Interviewer: The target is 2-iminobutanoate/2-iminopropanoate deaminase from Hypocreales: MASRTPVFTKDAPAPMGGLLSQGIVANGFVFTSGAIAQDPTTGQVIDGDIEEHTHRCIKNLGAILEAAGSSLNDVIEVTIYMASSEKFARMNEVYKIYWGDVKPARTTVFMSELPPKTLLEMKCVGLVTR

The starting antibody Fv is: VH: QVQLQQSGPELVRPGASVKMSCKASGYTFTDYFIHWVKQRPGQALEWIGMIFPYNGYTTLNQKFRGKATLNVDKSSNTAYMQLSSLTSEDSAVYYCARLGLSEQYWGQGTTLTVSS VL: DIQMTQSPASLSASVGETVTITCRASENIFFYVTWYQQKQGKSPQLLVYNSKKLGEGVPSRFSGSGSGTQFSLKINSLQPEDFGGYFCQHDLYAVVTFGGGTKLEVK

Backbone model:
């Protein structure tokens, strides 16, 4: 029996105007929408460099995962979109803080377009364990 | 409003150690790196390193390895820097800062004088 | 480490003049340069980031330019409050280096 359950939490940035869900639970998985470094209270992209943006993105994903009965430790796949490759190594230094023994599968794509203030976007798939 | 309030001036003897503080307010302390910068009188700024209060992850300029140690106390929103084996070359103003791309917040500086 | 060579080390100018300060990086840093103003006894203040973008509240008489290894800060029509210190900085790598600074003095 397949169903699709939308995820909502006030601890992550609000979804865009009824166009998407923060995440969808189906078949024991949660699929997140893309997270950028938005402050969930103000809705604004934070100031900061790639390190703070990486942390904020992962924190926003973590909030969606927790609301779905998942966690960062239950993540099996991460997709990363970056505005350029120049700060990729610095992004990885922060990224590696969040995953230890079993690291998620990962894809990174470098894009030509940028601003307004976004340095990267991330999405993930997690196991629902709760 | 974001503020970084640094500890007061220090006068110390050569060979000693000193620990200075940087108390943050007005933002979520664990979400932003804290940078430390040295400036001798009339000279350029030197980057010492940075620390991530979330978990204590630290990056130091190689010049300051063995000289500077960075720590945080999350419960008091305070970053610390300890300088060891002091010499006259360590006499300087030391700043802590939160360095965004378009917005930056600097402490007022801590003056360290190393004198016999 | 990336070396940032700033010139001139000091500069005398009169109110109303236009001045240019330069920084050269020892390797390609794309556009990852920040410029600061520093008044005597004060902490640095952001002027320009990403080579060309003005910080919040910075007057439009300040402008930054350059990419790769050569960068400039230009101050059009100097005002009395513009005299003081100026520094460049790269932020391509996690380890940051600053230029040697330029002292801008009234003539």
């Amino acid at each position: 029996m397949a169903s699709r359950t939308p995820v909502f939490t006030k601890d992550a940035p609000a979804p865009m105007g009824g166009l998407l869900s923060q995440g969808i639970v189906a078949n024991g998985f949660v699929f997140t929408s893309g997270a950028i470094a938005q402050d969930p209270t103000t809705g604004q992209v934070i100031d900061g460099d790639i390190e703070e943006h990486t942390h904020r993105c992962i924190k926003n994903l973590g909030a969606i995962l927790e609301a779905a009965g998942s966690s960062l430790n239950d993540v099996i796949e991460v997709t990363i979109y970056m505005a350029s490759s120049e700060k990729f190594a610095r992004m990885n230094e922060v990224y590696k803080i969040y995953w230890g023994d079993v690291k998620p599968a990962r894809t990174t794509v470098f894009m030509s377009e940028l601003p307004p203030k976004t340095l990267l976007e991330m999405k993930c798939v997690g196991l629902v364990t709760r | 409003q974001v503020q970084l309030q640094q500890s007061g001036p220090e006068l110390v003897r050569p060979g000693a150690s000193v620990k200075m503080s940087c108390k943050a307010s007005g933002y979520t302390f664990t979400d932003y790196f804290i940078h430390w910068v040295k400036q001798r009188p009339g000279q350029a700024l030197e980057w010492i390193g940075m620390i991530f209060p979330y978990n204590g992850y630290t990056t130091l300029n190689q010049k300051f390895r063995g000289k500077a140690t960075l720590n945080v106390d999350k419960s008091s929103n305070t970053a610390y820097m300890q300088l060891s084996s002091l010499t006259s070359e360590d006499s300087a103003v030391y700043y802590c800062a939160r360095l965004g791309l378009s917005e930056q917040y600097w402490g007022q500086g801590t003056t360290l004088t190393v004198s016999s | 480490d990336i070396q940032m060579t700033q010139s001139p080390a000091s500069l005398s100018a009169s109110v109303g003049e236009t001045v240019t300060i330069t920084c050269r990086a020892s390797e390609n840093i794309f556009f990852y340069v920040t410029w600061y103003q520093q008044k005597q006894g004060k902490s640095p203040q952001l002027l320009v980031y990403n080579s060309k973008k003005l910080g919040e509240g910075v007057p439009s008489r300040f402008s930054g330019s350059g990419s790769g290894t050569q960068f400039s800060l230009k101050i059009n029509s100097l005002q009395p409050e513009d005299f003081g210190g100026y520094f460049c900085q790269h932020d391509l790598y996690a380890v940051v280096t600053f230029g040697g600074g330029t002292k801008l003095e009234v003539k």

Designer: Every structure and outcome here is a computed prediction, plausible but unconfirmed by measurement.

Interviewer: Numbering each chain sequentially, round one is heavy-chain Tyr32Phe + light-chain Tyr93Asp. What happens?

Designer: Computed binding goes up, and both substitutions enter the baseline. The heavy-chain ring still rests against target Glu52 without its hydroxyl, and light-chain position 93 only grazes target Arg90 either way. Heavy-chain Asp31 stops packing against target His55. These contacts don't explain the gain, and neither substitution can be credited alone.

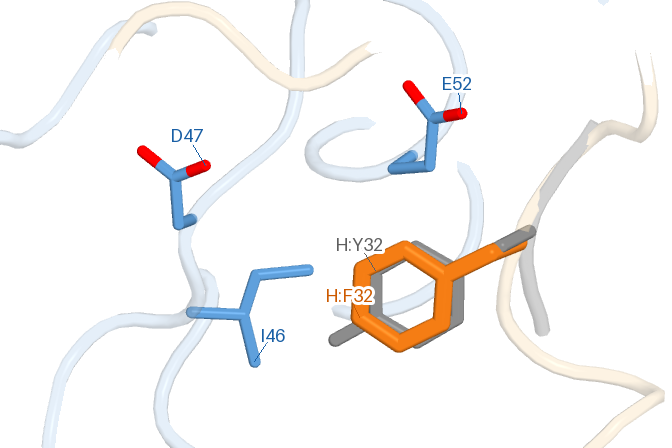
Heavy-chain Tyr32Phe, with the old side chain gray, the new one orange, and target Ile46, Asp47 and Glu52 blue. Throughout, dashed lines are the polar contacts of just the one model drawn; the description keeps to bonds found in a majority of the models.

Interviewer: What about heavy-chain Phe32Asn?

Designer: Computed binding goes down sharply, so Phe32 stays. The variant has no reliable bound structure, but a small polar amide is probably a poor replacement for the broad ring lying against target Glu52.

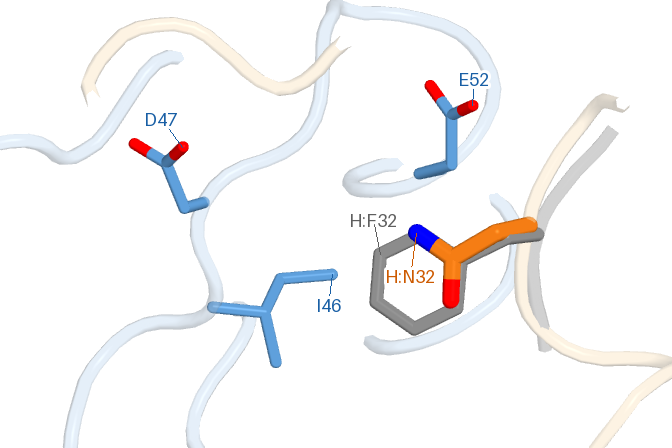
Heavy-chain Phe32Asn beside target Ile46, Asp47 and Glu52.

Interviewer: And heavy-chain Tyr57Arg + Leu101Val?

Designer: Computed binding holds about level, and the baseline stands. Arg57 gains a salt bridge to target Glu93, but loses tyrosine's packing against target Ile97 and approaches the target's positive Lys96. Val101 keeps contact with target Asp49, trading target Leu119 for a backbone hydrogen bond to target Gly48. Heavy-chain Ser102 and Glu103 lose their hydrogen bonds to target Asp47. Gains and losses may cancel.

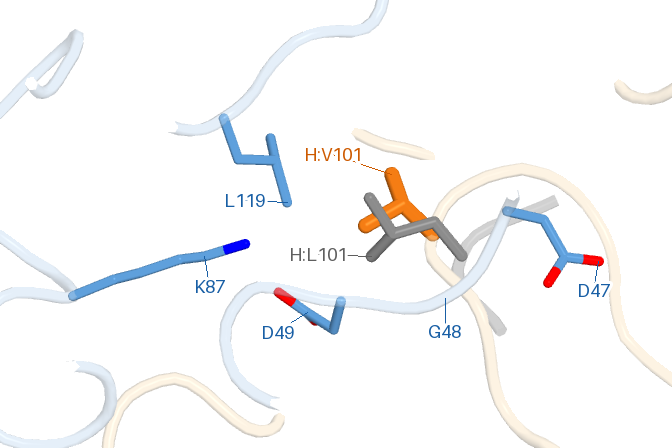
Heavy-chain Leu101Val with target Asp47, Gly48, Asp49, Lys87 and Leu119.

Interviewer: How does light-chain Tyr32Lys fare?

Designer: It sends computed binding far down and is dropped. This CDR-L1 tyrosine lies against Glu86 and Lys87 in a target loop. Losing the ring and putting a positive charge near that lysine could both hurt, though no dependable pose emerges to show it.

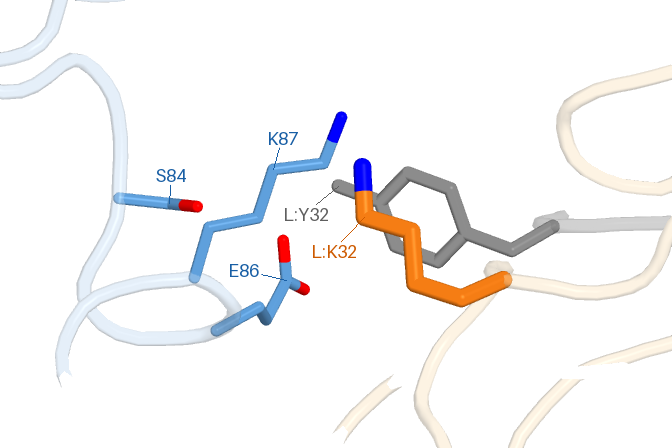
Light-chain Tyr32Lys with target Ser84, Glu86 and Lys87.

Interviewer: What comes of heavy-chain Ser102Gln + light-chain Asp93Gly?

Designer: Computed binding goes down steeply, so neither is kept. In CDR-H3, Gln102 retains the backbone hydrogen bond to target Asp47 but loses the one from serine's hydroxyl. Light-chain Gly93 still only brushes target Arg90, though glycine may loosen its loop. Either change could be responsible.

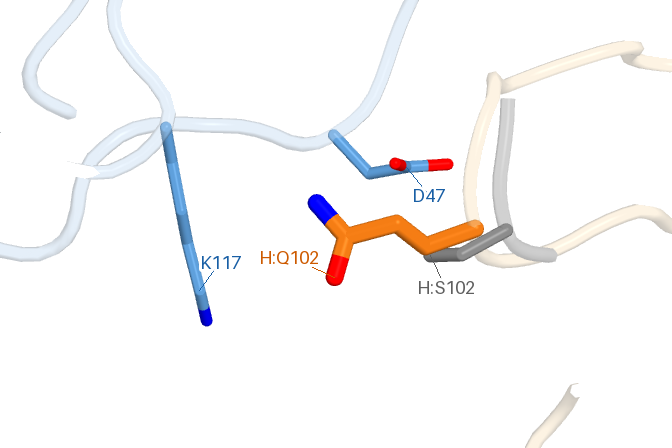
Heavy-chain Ser102Gln with target Asp47 and Lys117.

Interviewer: Round six is light-chain Asp91Glu.

Designer: Computed binding goes a long way down, and Asp91 remains. Its backbone, in CDR-L3, hydrogen-bonds to target Lys87 and Arg90. Glutamate has the same charge, so its extra length may be the trouble, but the variant cannot be placed with confidence.

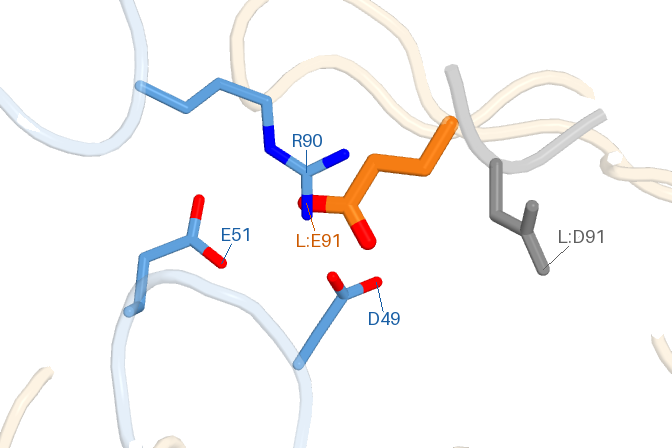
Light-chain Asp91Glu laid onto the earlier design's pose, with target Asp49, Glu51 and Arg90.

Interviewer: What about heavy-chain Phe52Met + light-chain Phe30Met?

Designer: The pair takes computed binding down heavily and is discarded. The methionines keep the rings' partners, target His55 and Glu86 respectively. That histidine loses its hydrogen bond from heavy-chain Asp31 and gains one from the backbone of heavy-chain Thr30. Flexible chains may pack less well than flat rings, but the two effects can't be separated.

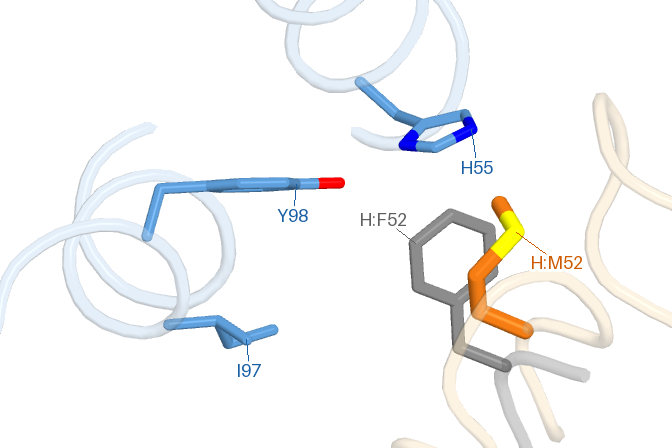
Heavy-chain Phe52Met with target His55, Ile97 and Tyr98.

Interviewer: And heavy-chain Tyr54Phe + light-chain Phe30Leu?

Designer: Computed binding goes down, leaving the baseline unchanged. Heavy-chain Phe54 still meets target His55 and Tyr98, and light-chain Leu30 still meets target Glu86, so the contacts offer no clear reason.

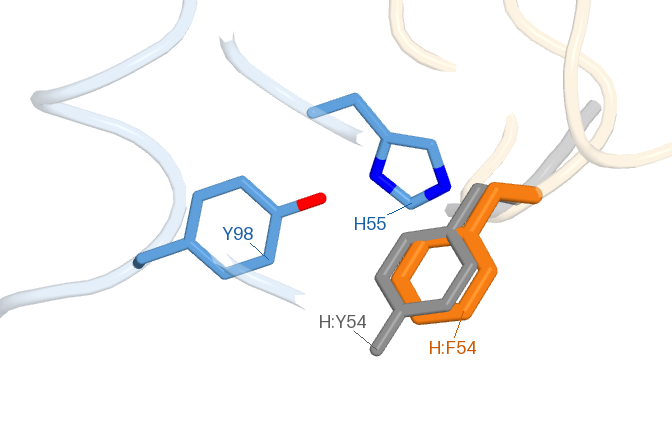
Heavy-chain Tyr54Phe with target His55 and Tyr98.

Interviewer: What does heavy-chain Phe33Arg do?

Designer: With it, computed binding goes up, and Arg33 joins the baseline. The phenylalanine in CDR-H1 lies against target Glu51, Glu52 and Val94. Arginine gives up the valine but keeps touching both helical glutamates and adds salt bridges to them. That charge pairing seems to outweigh the nearness of target Arg90 and some losses elsewhere: heavy-chain Tyr57 lets go of target Glu93 and Ile97, and heavy-chain Leu101 of target Asp49.

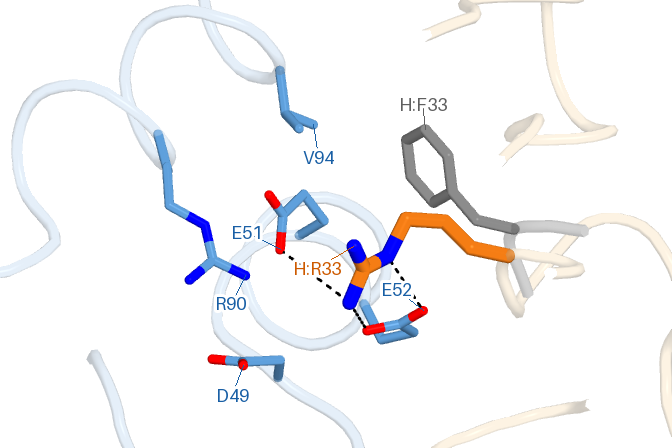
Heavy-chain Phe33Arg with target Asp49, Glu51, Glu52, Arg90 and Val94.

Interviewer: Round ten is light-chain Ala94Ser.

Designer: Computed binding is essentially unchanged, so Ala94 stays. Both small side chains sit against target Arg90, and the hydroxyl adds no new interaction.

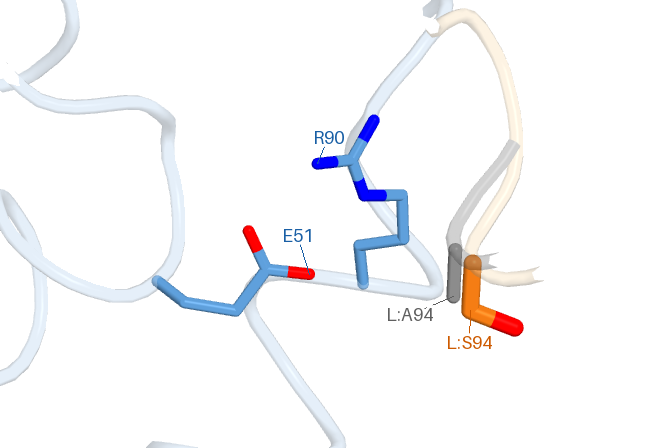
Light-chain Ala94Ser with target Glu51 and Arg90.

Interviewer: How does light-chain Tyr32Lys fare on this baseline?

Designer: Computed binding goes down, and tyrosine is retained. Lysine loses the hydrogen bond and packing with target Glu86 while staying against target Lys87, a like charge. This supports the earlier inference that lost ring contact and repulsion are costly here.

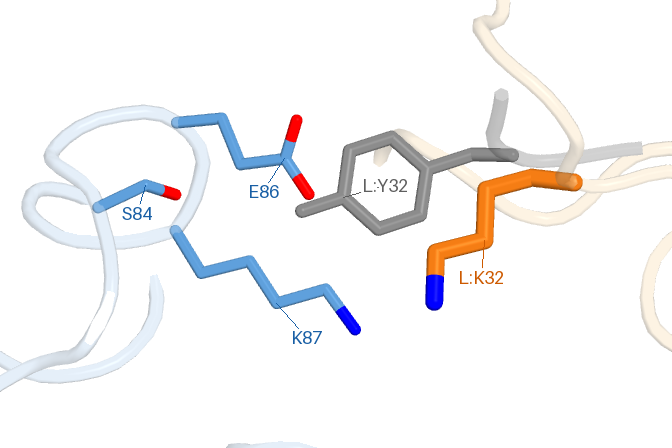
Light-chain Tyr32Lys beside target Ser84, Glu86 and Lys87.

Interviewer: And light-chain Phe30Leu by itself?

Designer: Computed binding goes down sharply, so Phe30 keeps its place against target Glu86. The variant yields no trustworthy pose. Both earlier pairs that remove this ring also lose ground, suggesting that an aliphatic side chain cannot replace it. The baseline differs now, so the effect of heavy-chain Tyr54Phe remains unresolved.

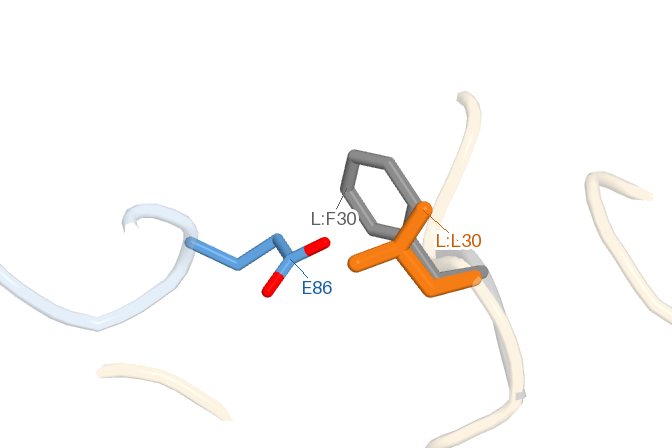
Light-chain Phe30Leu laid onto the earlier design's pose, with target Glu86.

Interviewer: What happens with heavy-chain Leu101Lys?

Designer: Computed binding goes up, making this the baseline. By this round, the CDR-H3 leucine offers only a backbone hydrogen bond to target Asp47. Lysine keeps that and adds a salt bridge to target Asp49, while heavy-chain Tyr57 regains target Ile97. A positive charge appears to suit this acidic loop, despite target Lys87 nearby.

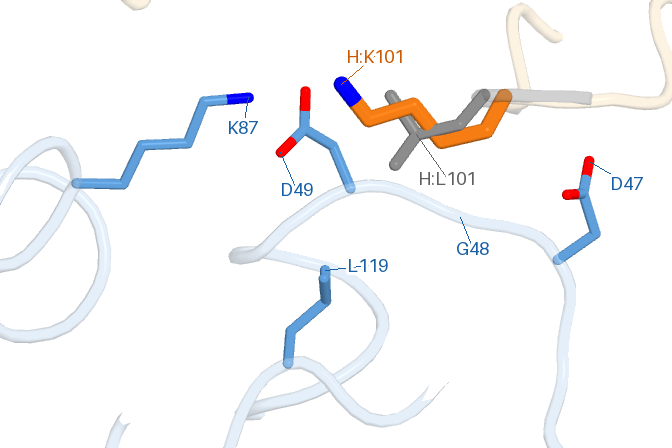
Heavy-chain Leu101Lys with target Asp47, Gly48, Asp49, Lys87 and Leu119.

Interviewer: And heavy-chain Phe52Ile?

Designer: That drives computed binding far down, and Phe52 stays. Its ring, in CDR-H2, spans target Glu51 and His55. The variant's placement is too uncertain to read, but branched isoleucine may fit poorly there. A preference for a ring would also agree with the methionine round.

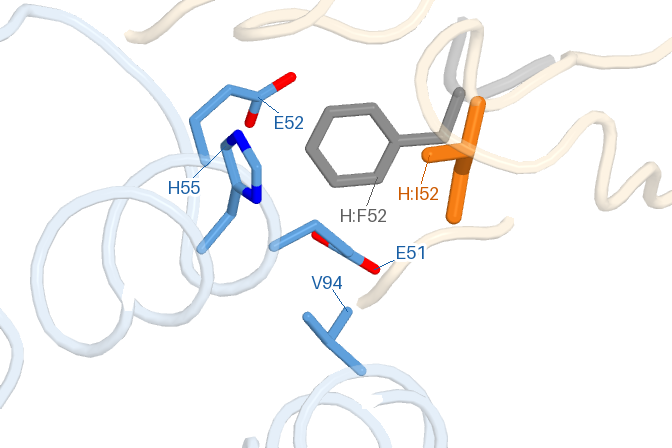
Heavy-chain Phe52Ile laid onto the earlier design's pose, with target Glu51, Glu52, His55 and Val94.

Interviewer: Which design comes out best overall?

Designer: The one with heavy-chain Tyr32Phe + Phe33Arg + Leu101Lys and light-chain Tyr93Asp. Its computed binding is far above the starting design's, and its interface is predicted with confidence: VH: QVQLQQSGPELVRPGASVKMSCKASGYTFTDFRIHWVKQRPGQALEWIGMIFPYNGYTTLNQKFRGKATLNVDKSSNTAYMQLSSLTSEDSAVYYCARLGKSEQYWGQGTTLTVSS VL: DIQMTQSPASLSASVGETVTITCRASENIFFYVTWYQQKQGKSPQLLVYNSKKLGEGVPSRFSGSGSGTQFSLKINSLQPEDFGGYFCQHDLDAVVTFGGGTKLEVK

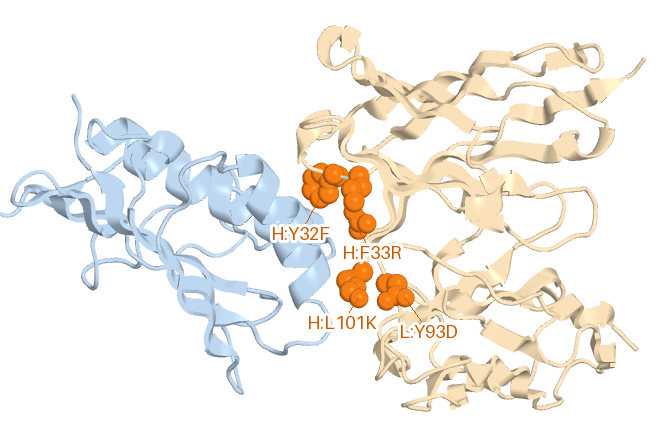
The whole final complex, with the target pale blue, the binder pale orange, and side chains that differ from the start as orange spheres.

Interviewer: What does this target want from a binder?

Designer: The predictions favor long, positive side chains facing its acidic stretch: heavy-chain Arg33 at target Glu51 and Glu52, and heavy-chain Lys101 at target Asp49. Each raises computed binding as a single substitution.

They also favor aromatic rings around those charges: heavy-chain Phe32 against target Ile46 and Glu52, heavy-chain Phe52 against target Glu51 and His55, and light-chain Phe30 and Tyr32 on the target loop bearing Glu86 and Lys87.

Short polar residues complete the modelled interface. Light-chain Asp91 holds target Lys87 and Arg90 through its backbone. Heavy-chain Ser102 hydrogen-bonds to target Asp47, and heavy-chain Asp31 pairs with target Arg56 and Lys59, although no round isolates either one.

The predictions argue against replacing those rings with aliphatic or small polar side chains, lengthening light-chain Asp91, or putting lysine at light-chain position 32. Added positive charge appears to help where it gains a salt bridge, and to hurt where it displaces a ring and meets only a like charge.